Target, a lipocalin-like domain-containing protein from Daejeonella: MKSIIITLFISLTGTLSTFAQCEENAMLNTSKTNLADPSGEPIGVKDERTVLRFSKTAIMLNIDGVDRGELKIVSQSCNWTVPYKEGKSVIKAKLNDWDYTLTIEGKEGRVNLHVVKNESDDSILSMTVDKFEKMN

Starting binder, a nanobody (VHH): QVQLQESGGGLVQAGGSLRLSCAVSGIIFSEYDMYWYRQAPGKQRELVAIIFNNGGTHYADSAKGRFTISRDNTKNTVYLQMDNLKPEDTAVYYCNAKLVSSDYWGQGTQVTVSS

Here is the predicted structure of the unmutated complex.
């Protein structure tokens, strides 16, 4: 009368990679910027080449070949089931005294970028993404 | 330093017209989108009109058909032509210059429309 079943619980699940896609060096290109008011009503469209270059700590912004500044990343979240194609990132960043929220969402074969300047209610930027890829 | 100076405000009878001007210095004016806002006593500031750096325009519903925004990049100046003015157009009107990295405001000019 003694059965000691020592169940050795070996976790075979490796540590999930916490390397988030939004922490990689990456590039995002757009060619049109749609502007809407805070209620989402369209107010304009600009044809401009926007390039966002992501690093772990910053986003370098270039518009039509002109450097417009460095957004310092405050926080970010990342959930991509297919890297750069399907998923969502939300990035909070600062440029000068302004706070920005950048939302990148890949869904149904399209990637979209939304940008909100959190201290301003005047417009919401939305862009269809032409290219979103890892950089070396 | 960046300066935005509004002018052209004043007192006008209902049905009259005013032209506001905003002279801008200290920026590359042609790169900026230019905005007119207004704020009446006890109300929140509201958008009136936008002229984008490419010349495209947008008007708030209250301004459509009565107000015209324009810009002269050689004079670094944005204008608001206001026709058929109504008492509800009474407000301080503000000029605003926006770029992704910057957001500059003028001090405002008073417009008063008497009935």
């Amino acid at each position: 009368m003694k059965s000691i079943i020592i169940t050795l619980f070996i976790s075979l699940t490796g540590t999930l990679s916490t390397f988030a896609q939004c922490e990689e060096n990456a590039m995002l290109n757009t060619s049109k910027t749609n502007l809407a008011d805070p209620s989402g009503e369209p107010i304009g469209v600009k044809d401009e080449r926007t390039v966002l270059r992501f690093s772990k700590t910053a986003i370098m912004l270039n518009i039509d070949g002109v450097d417009r500044g460095e957004l310092k990343i405050v926080s970010q979240s990342c959930n991509w089931t297919v890297p750069y194609k399907e998923g969502k990132s939300v990035i909070k960043a600062k440029l000068n005294d302004w706070d920005y929220t950048l939302t990148i969402e890949g869904k149904e074969g399209r990637v979209n970028l939304h940008v909100v300047k959190n201290e301003s209610d005047d417009s919401i930027l939305s862009m269809t993404v032409d290219k979103f890829e890892k950089m070396n | 330093q960046v300066q935005l100076q509004e002018s052209g405000g004043g007192l006008v009878q209902a049905g009259g017209s005013l032209r506001l001007s905003c002279a801008v210095s200290g920026i590359i004016f042609s790169e900026y989108d230019m905005y007119w806002y207004r704020q009446a006593p006890g109300k929140q500031r509201e958008l009136v009109a936008i002229i984008f750096n490419n010349g495209g325009t947008h008007y708030a519903d209250s301004a459509k058909g009565r107000f015209t925004i324009s810009r002269d990049n050689t004079k670094n100046t944005v204008y608001l032509q206001m026709d058929n003015l109504k008492p509800e157009d009474t407000a301080v009107y503000y000029c605003n210059a926006k770029l992704v990295s910057s957001d500059y405001w003028g001090q405002g000019t008073q417009v008063t429309v008497s009935s």

The target site lies mostly on strands, which contribute Leu35, Ile43 through Asp47, Leu61, Ile63, Arg68, Leu95, Trp98, Tyr100 and Lys117. Loops add Asn96, Asp121 and Asp122. Numbering runs sequentially along each chain, rather than by an antibody scheme.

All structures and binding effects here are inferred by computation, not observed in experiments. Each mutant is made from, and compared with, the template, meaning the best design so far. The first template is the starting binder, whose position on the target is uncertain.

## Mutant 1

Q: Is Asn53→Arg predicted to make the binder–target association less stable?

A: No, predicted stability is about the same. The new CDR2 arginine forms salt bridges with the target's Glu48 and Asp64, but these bring no clear advantage. The template stays.

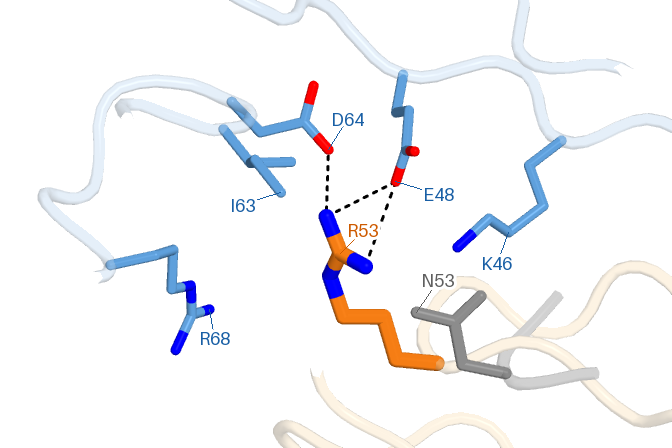
Asn53→Arg near target Lys46, Glu48 and Asp64, with the old side chain gray, the new one orange and target residues blue. The close-ups each come from a single predicted structure, whose polar contacts are dashed; the discussion ignores those that don't recur across predictions.

## Mutant 2

Q: Does His58→Asn hurt the binder's predicted binding?

A: No, it helps. Where the template had no reliable placement, CDR2's Asn58 now rests against the target's Ile43 and Gly44. A smaller side chain may fit more easily along this strand. This mutant becomes the template.

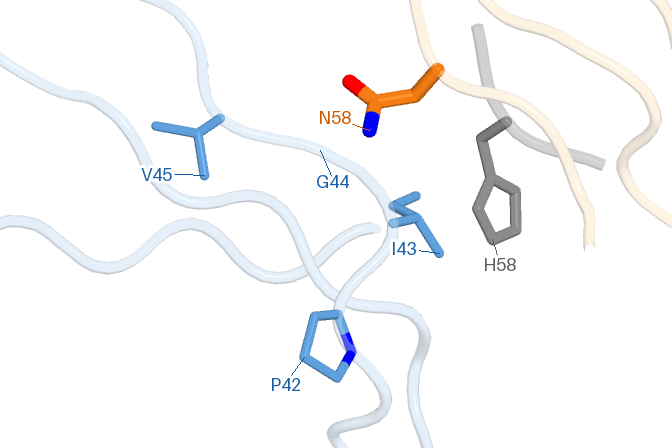
His58→Asn beside target Ile43, Gly44 and Val45.

## Mutant 3

Q: Estimate whether Ile50→Tyr improves, impairs or maintains binding.

A: It likely impairs it severely. Ile50, in CDR2, only grazes the target's Ile43, and with tyrosine the binder has no dependable placement. There may be too little room for an aromatic ring. The swap is dropped.

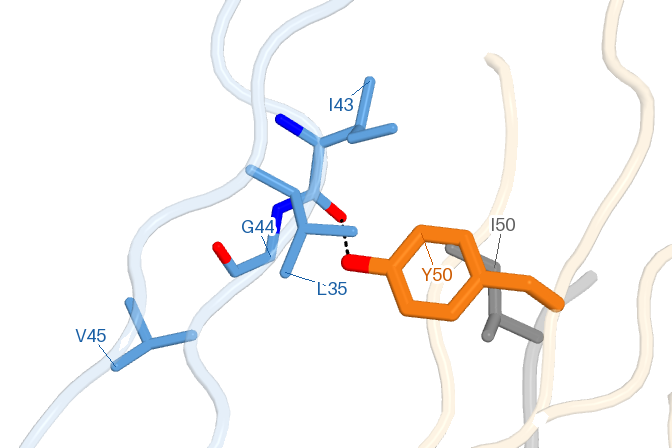
Ile50→Tyr with target Leu35, Ile43 and Val45.

## Mutant 4

Q: By your best estimate, does Glu31→Lys/Ser101→Ala strengthen, weaken or preserve binding?

A: It weakens it greatly, by this estimate, and the pose becomes uncertain. CDR1's Glu31 packs against the target's Arg68 and forms a salt bridge with it, whereas lysine would face a like charge. CDR3's Ser101 touches target Leu95 and makes a backbone hydrogen bond to target Asn96, and alanine removes its hydroxyl. Either swap could be responsible, and neither is kept.

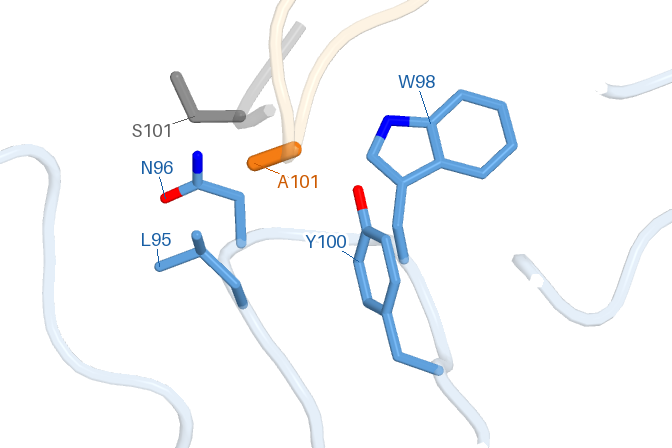
Ser101→Ala near target Leu95, Asn96 and Trp98.

## Mutant 5

Q: Does Ser102→Tyr/Asp103→Tyr compromise predicted recognition of the target?

A: Yes, severely. In the template's CDR3, Ser102 brushes the target's Trp98 and Lys117, while Asp103 leans on Trp98 near the like-charged target Asp121. Removing that repulsion might seem useful, but no reliable pose remains, perhaps because the paired rings are too bulky. The template stays.

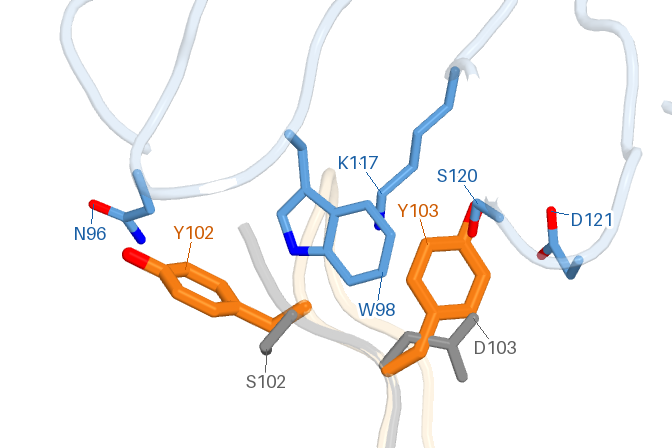
Ser102→Tyr/Asp103→Tyr laid onto the template's pose, near target Trp98, Lys117 and Asp121.

## Mutant 6

Q: Is Ser101→Thr expected to make the association less stable?

A: No, predicted stability hardly changes. Threonine keeps the contact with target Leu95, and the backbone hydrogen bond moves from target Asn96 to Trp98. A small side chain with a hydroxyl seems sufficient, but the extra methyl offers no clear gain, so Ser101 stays.

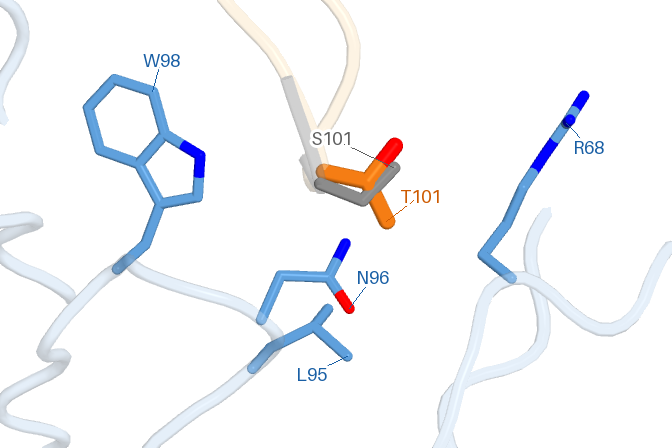
Ser101→Thr with target Leu95, Asn96 and Trp98.

## Mutant 7

Q: Does Glu31→Asp hurt predicted binding?

A: No, it helps. Both acids pack against the target's Arg68 and form a salt bridge with it, so the contacts alone do not explain the gain. The shorter aspartate may hold the pairing with less flexibility. This mutant becomes the template.

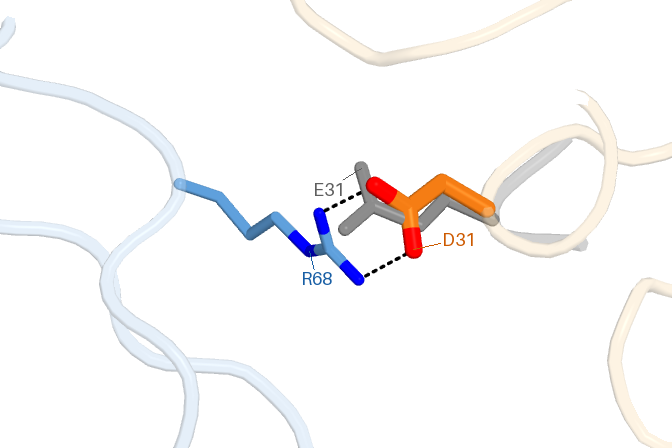
Glu31→Asp beside target Arg68.

## Mutant 8

Q: Is Ser101→Arg likely to improve, impair or maintain binding?

A: It likely impairs it greatly. Serine sits against the target's Leu95, while arginine leaves the binder without a settled position. A long, charged side chain probably fits poorly beside this hydrophobic residue. The swap is dropped.

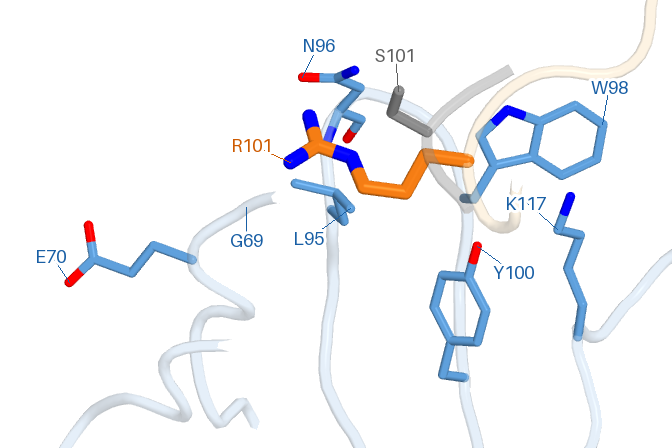
Ser101→Arg laid onto the template's pose, near target Leu95, Trp98, Tyr100 and Lys117.

## Mutant 9

Q: Would you estimate that Asn54→Ser strengthens, weakens or preserves binding?

A: It weakens it, by this estimate. CDR2's Asn54 hydrogen-bonds to the backbone of the target's Asp47, whereas serine makes no lasting contact with the target. Its shorter side chain probably cannot reach. Asn54 stays.

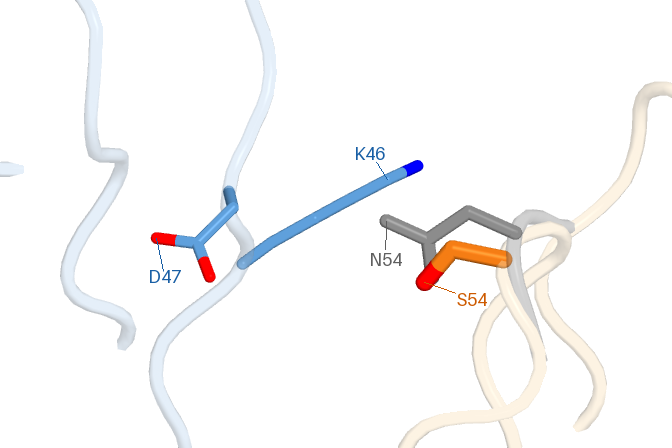
Asn54→Ser beside target Lys46 and Asp47.

## Mutant 10

Q: Does Asp31→Asn compromise recognition in the prediction?

A: Yes, predicted recognition suffers badly. Asparagine is close to aspartate in size but cannot form the salt bridge with target Arg68, and the pose becomes unreliable. This lone swap suggests that the negative charge itself matters. Asp31 stays.

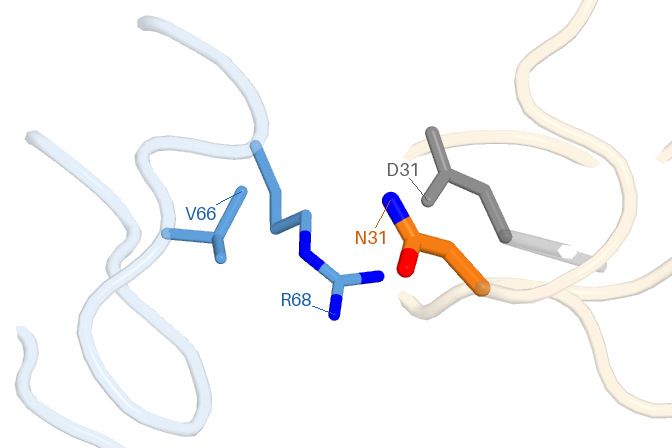
Asp31→Asn near target Val66 and Arg68.

## Mutant 11

Q: Does Phe52→Gln/Ser101→Trp make the modelled association less stable?

A: Yes, much less stable in the model, with no trustworthy pose. CDR2's Phe52 lies against the target's Leu35, Val45 and Lys46, a largely nonpolar contact that glutamine would probably fill poorly. Tryptophan adds considerable bulk where Ser101 meets target Leu95. The effects cannot be separated, and both swaps are dropped.

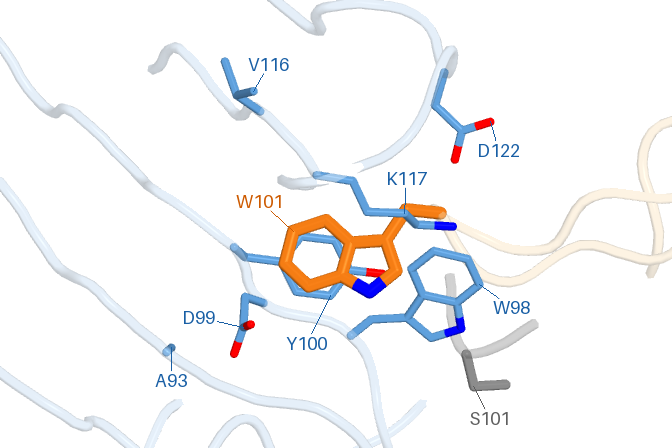
Ser101→Trp laid onto the template's pose, near target Trp98, Tyr100 and Lys117.

## Mutant 12

Q: Is Asp31→Arg/Leu99→Lys predicted to hurt binding?

A: Yes, it is predicted to hurt badly, and the binder's placement becomes uncertain. Arginine replaces the salt-bridge partner of target Arg68 with a like charge. Lysine adds another positive charge where CDR3's Leu99 lightly touches target Lys117. Repulsion is plausible at either position. The template stays.

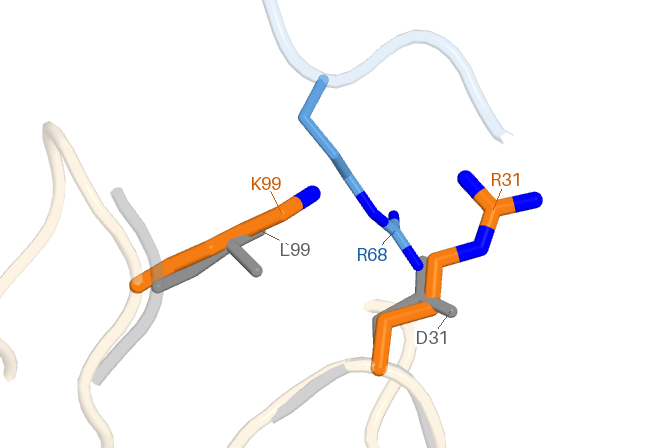
Asp31→Arg/Leu99→Lys laid onto the template's pose, with target Arg68.

## Mutant 13

Q: Estimate whether Gly55→Leu/Ser102→Asp improves, impairs or maintains binding.

A: It likely improves it greatly. Yet CDR2 position 55 has no persistent target contact before or after, and Asp102 gives up serine's light touch on target Trp98 and Lys117.

The changes appear elsewhere in CDR3. The binder's Leu99 and Val100 now pack against target Arg68, and its Ser101 gains a hydrogen bond to target Asn96. Val100 leaves target Leu95 and Tyr100, also losing its backbone hydrogen bond to the latter. The swaps may act indirectly by reseating the loop, though neither can be credited alone. Both enter the new template.

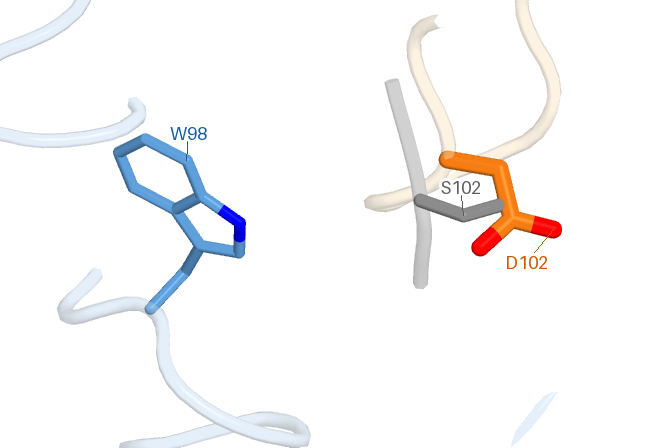
Ser102→Asp near target Trp98.

## Mutant 14

Q: What is your best estimate for Phe52→Tyr: stronger, weaker or unchanged binding?

A: Much weaker, by this estimate. Tyrosine adds only a hydroxyl to the ring that rests on target Leu35, Val45 and Lys46, yet the binder no longer docks convincingly. The patch may lack room or a hydrogen-bond partner for that group. Phe52 stays.

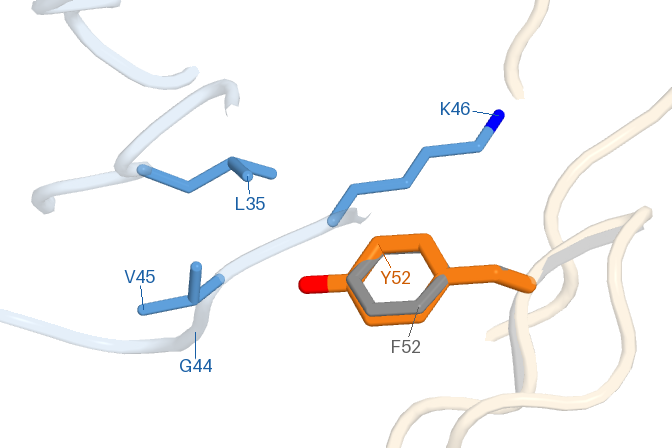
Phe52→Tyr laid onto the template's pose, against target Leu35, Val45 and Lys46.

## Mutant 15

Q: Is Asn54→His/Asn58→Ile expected to compromise recognition?

A: Yes, predicted recognition falls sharply. His54 loses the hydrogen bond to the backbone of target Asp47 and only skims Lys46, Asp47 and Asp64. Ile58 touches target Ile43 as well as Gly44, but the binder's Phe52 loses target Leu35 and Val45, and its Asp33 stops packing on target Lys46. Together the swaps seem to unseat neighbouring contacts, and both are dropped.

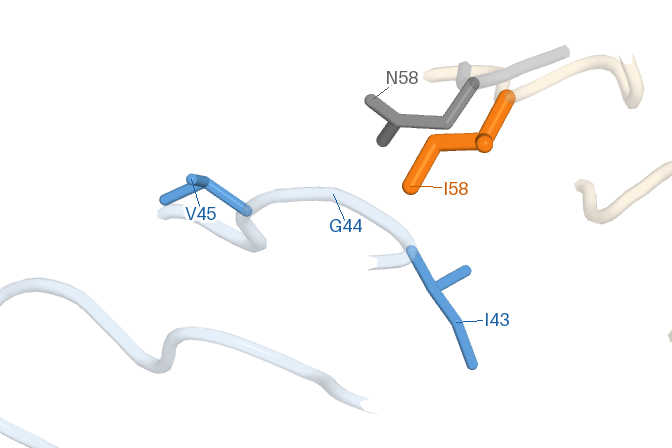
Asn58→Ile beside target Ile43, Gly44 and Val45.

## Mutant 16

Q: Does Asp31→Glu/Asn58→His make the predicted association less stable?

A: Yes, it is predicted to be less stable. Glu31 keeps the salt bridge to target Arg68 but not the packing, and position 58 shifts from target Gly44 to Ile43. The binder loses packing from Asp33 to target Lys46, Leu47 to Ile43, and Phe52 to Val45.

New contacts, from binder Phe52 to target Gly44, Lys98 to Asp122, and Ser101 to Trp98 by a backbone hydrogen bond, apparently do not compensate. The result agrees with the earlier separate gains from Asp31 and Asn58, which both stay.

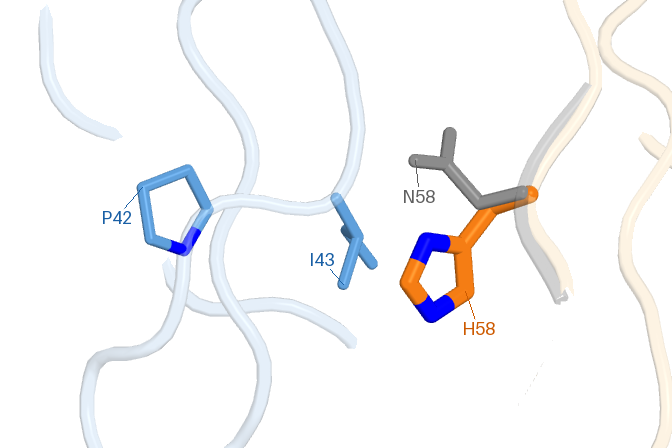
Asn58→His near target Pro42 and Ile43, with the old binder laid onto the new pose.

## Mutant 17

Q: Does Ser101→Leu hurt the binder's computed binding?

A: Yes, heavily, and no reliable pose remains. In this template Ser101 touches target Leu95, hydrogen-bonds to target Asn96 and makes a backbone hydrogen bond to target Lys117. Leucine might seem to suit Leu95, but it is larger and lacks the hydroxyl. As with arginine, size is a plausible problem. Ser101 stays.

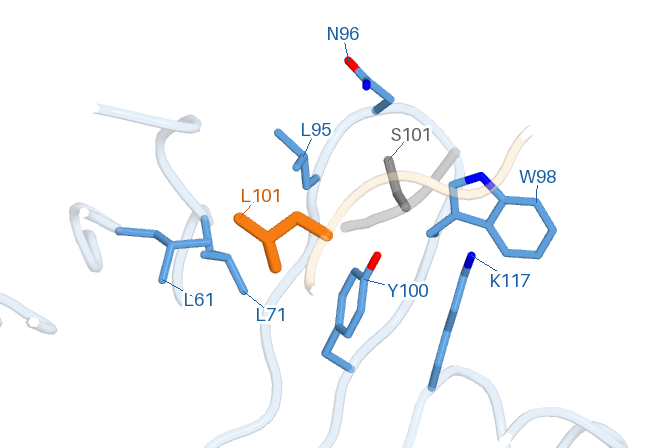
Ser101→Leu among target Leu95, Asn96, Trp98 and Lys117.

## Mutant 18

Q: Estimate whether Asp31→Phe improves, impairs or maintains binding.

A: It likely impairs it greatly. The ring still packs against target Arg68, but the salt bridge is gone. Backbone hydrogen bonds appear from binder Val100 to target Tyr100, and from binder Ser101 to target Trp98 and Tyr100, yet they do not seem to replace the charge pairing. The swap is dropped.

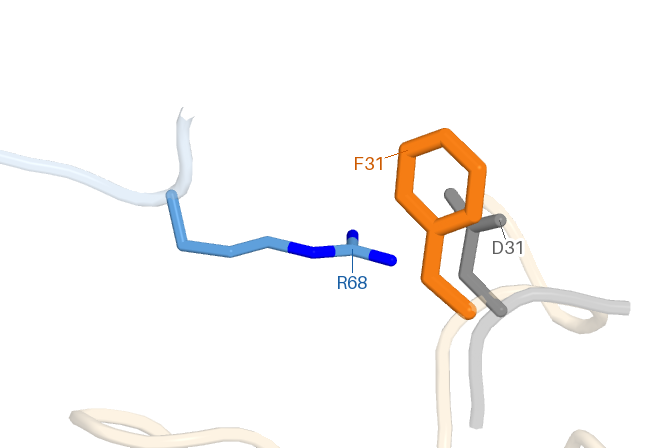
Asp31→Phe beside target Arg68.

## The best design and what the target wants

The best design is mutant 13, which carries Glu31→Asp/Gly55→Leu/His58→Asn/Ser102→Asp. It is predicted to bind far better than the starting binder, with a confidently modelled interface.

Final sequence: QVQLQESGGGLVQAGGSLRLSCAVSGIIFSDYDMYWYRQAPGKQRELVAIIFNNLGTNYADSAKGRFTISRDNTKNTVYLQMDNLKPEDTAVYYCNAKLVSDDYWGQGTQVTVSS

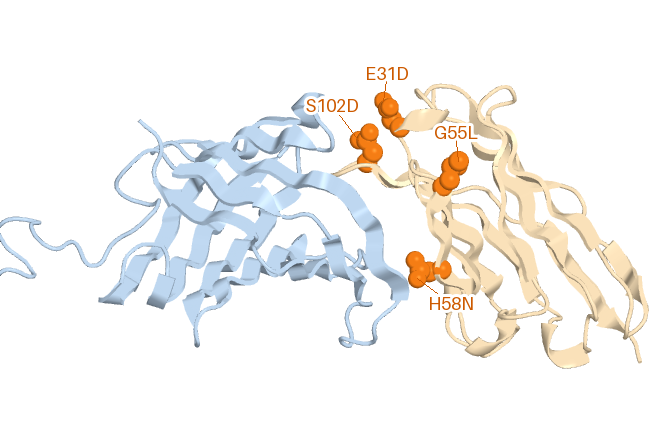
The final complex, with the target pale blue, the binder pale orange and side chains that differ from the start shown as orange spheres.

In CDR1, the predictions favor an acid at position 31 to pair with target Arg68, with aspartate ahead of glutamate. The binder's Asp33 forms another salt bridge with target Lys46, though it was never varied.

In CDR2, they favor phenylalanine at 52 against target Leu35, Val45 and Lys46, asparagine at 54 to reach the backbone of target Asp47, and asparagine at 58 against target Gly44. The binder's Asn53 hydrogen-bonds to target Lys46, and its framework Leu47 rests on target Ile43.

In CDR3, they favor a small hydroxyl-bearing residue at 101, beside target Leu95 and Asn96. The binder's Leu99 and Val100 pack against target Arg68, with Val100 also touching target Leu61. Its Lys98 pairs with target Asp122, although its Asp103 remains close to that same negative charge. Binder Leu55 and Asp102 are favored as a pair, despite making no steady target contact.

The predictions argue against removing or reversing the charge at binder position 31, placing tyrosine at 50 or 52, shortening Asn54 to serine, and putting a large side chain at 101.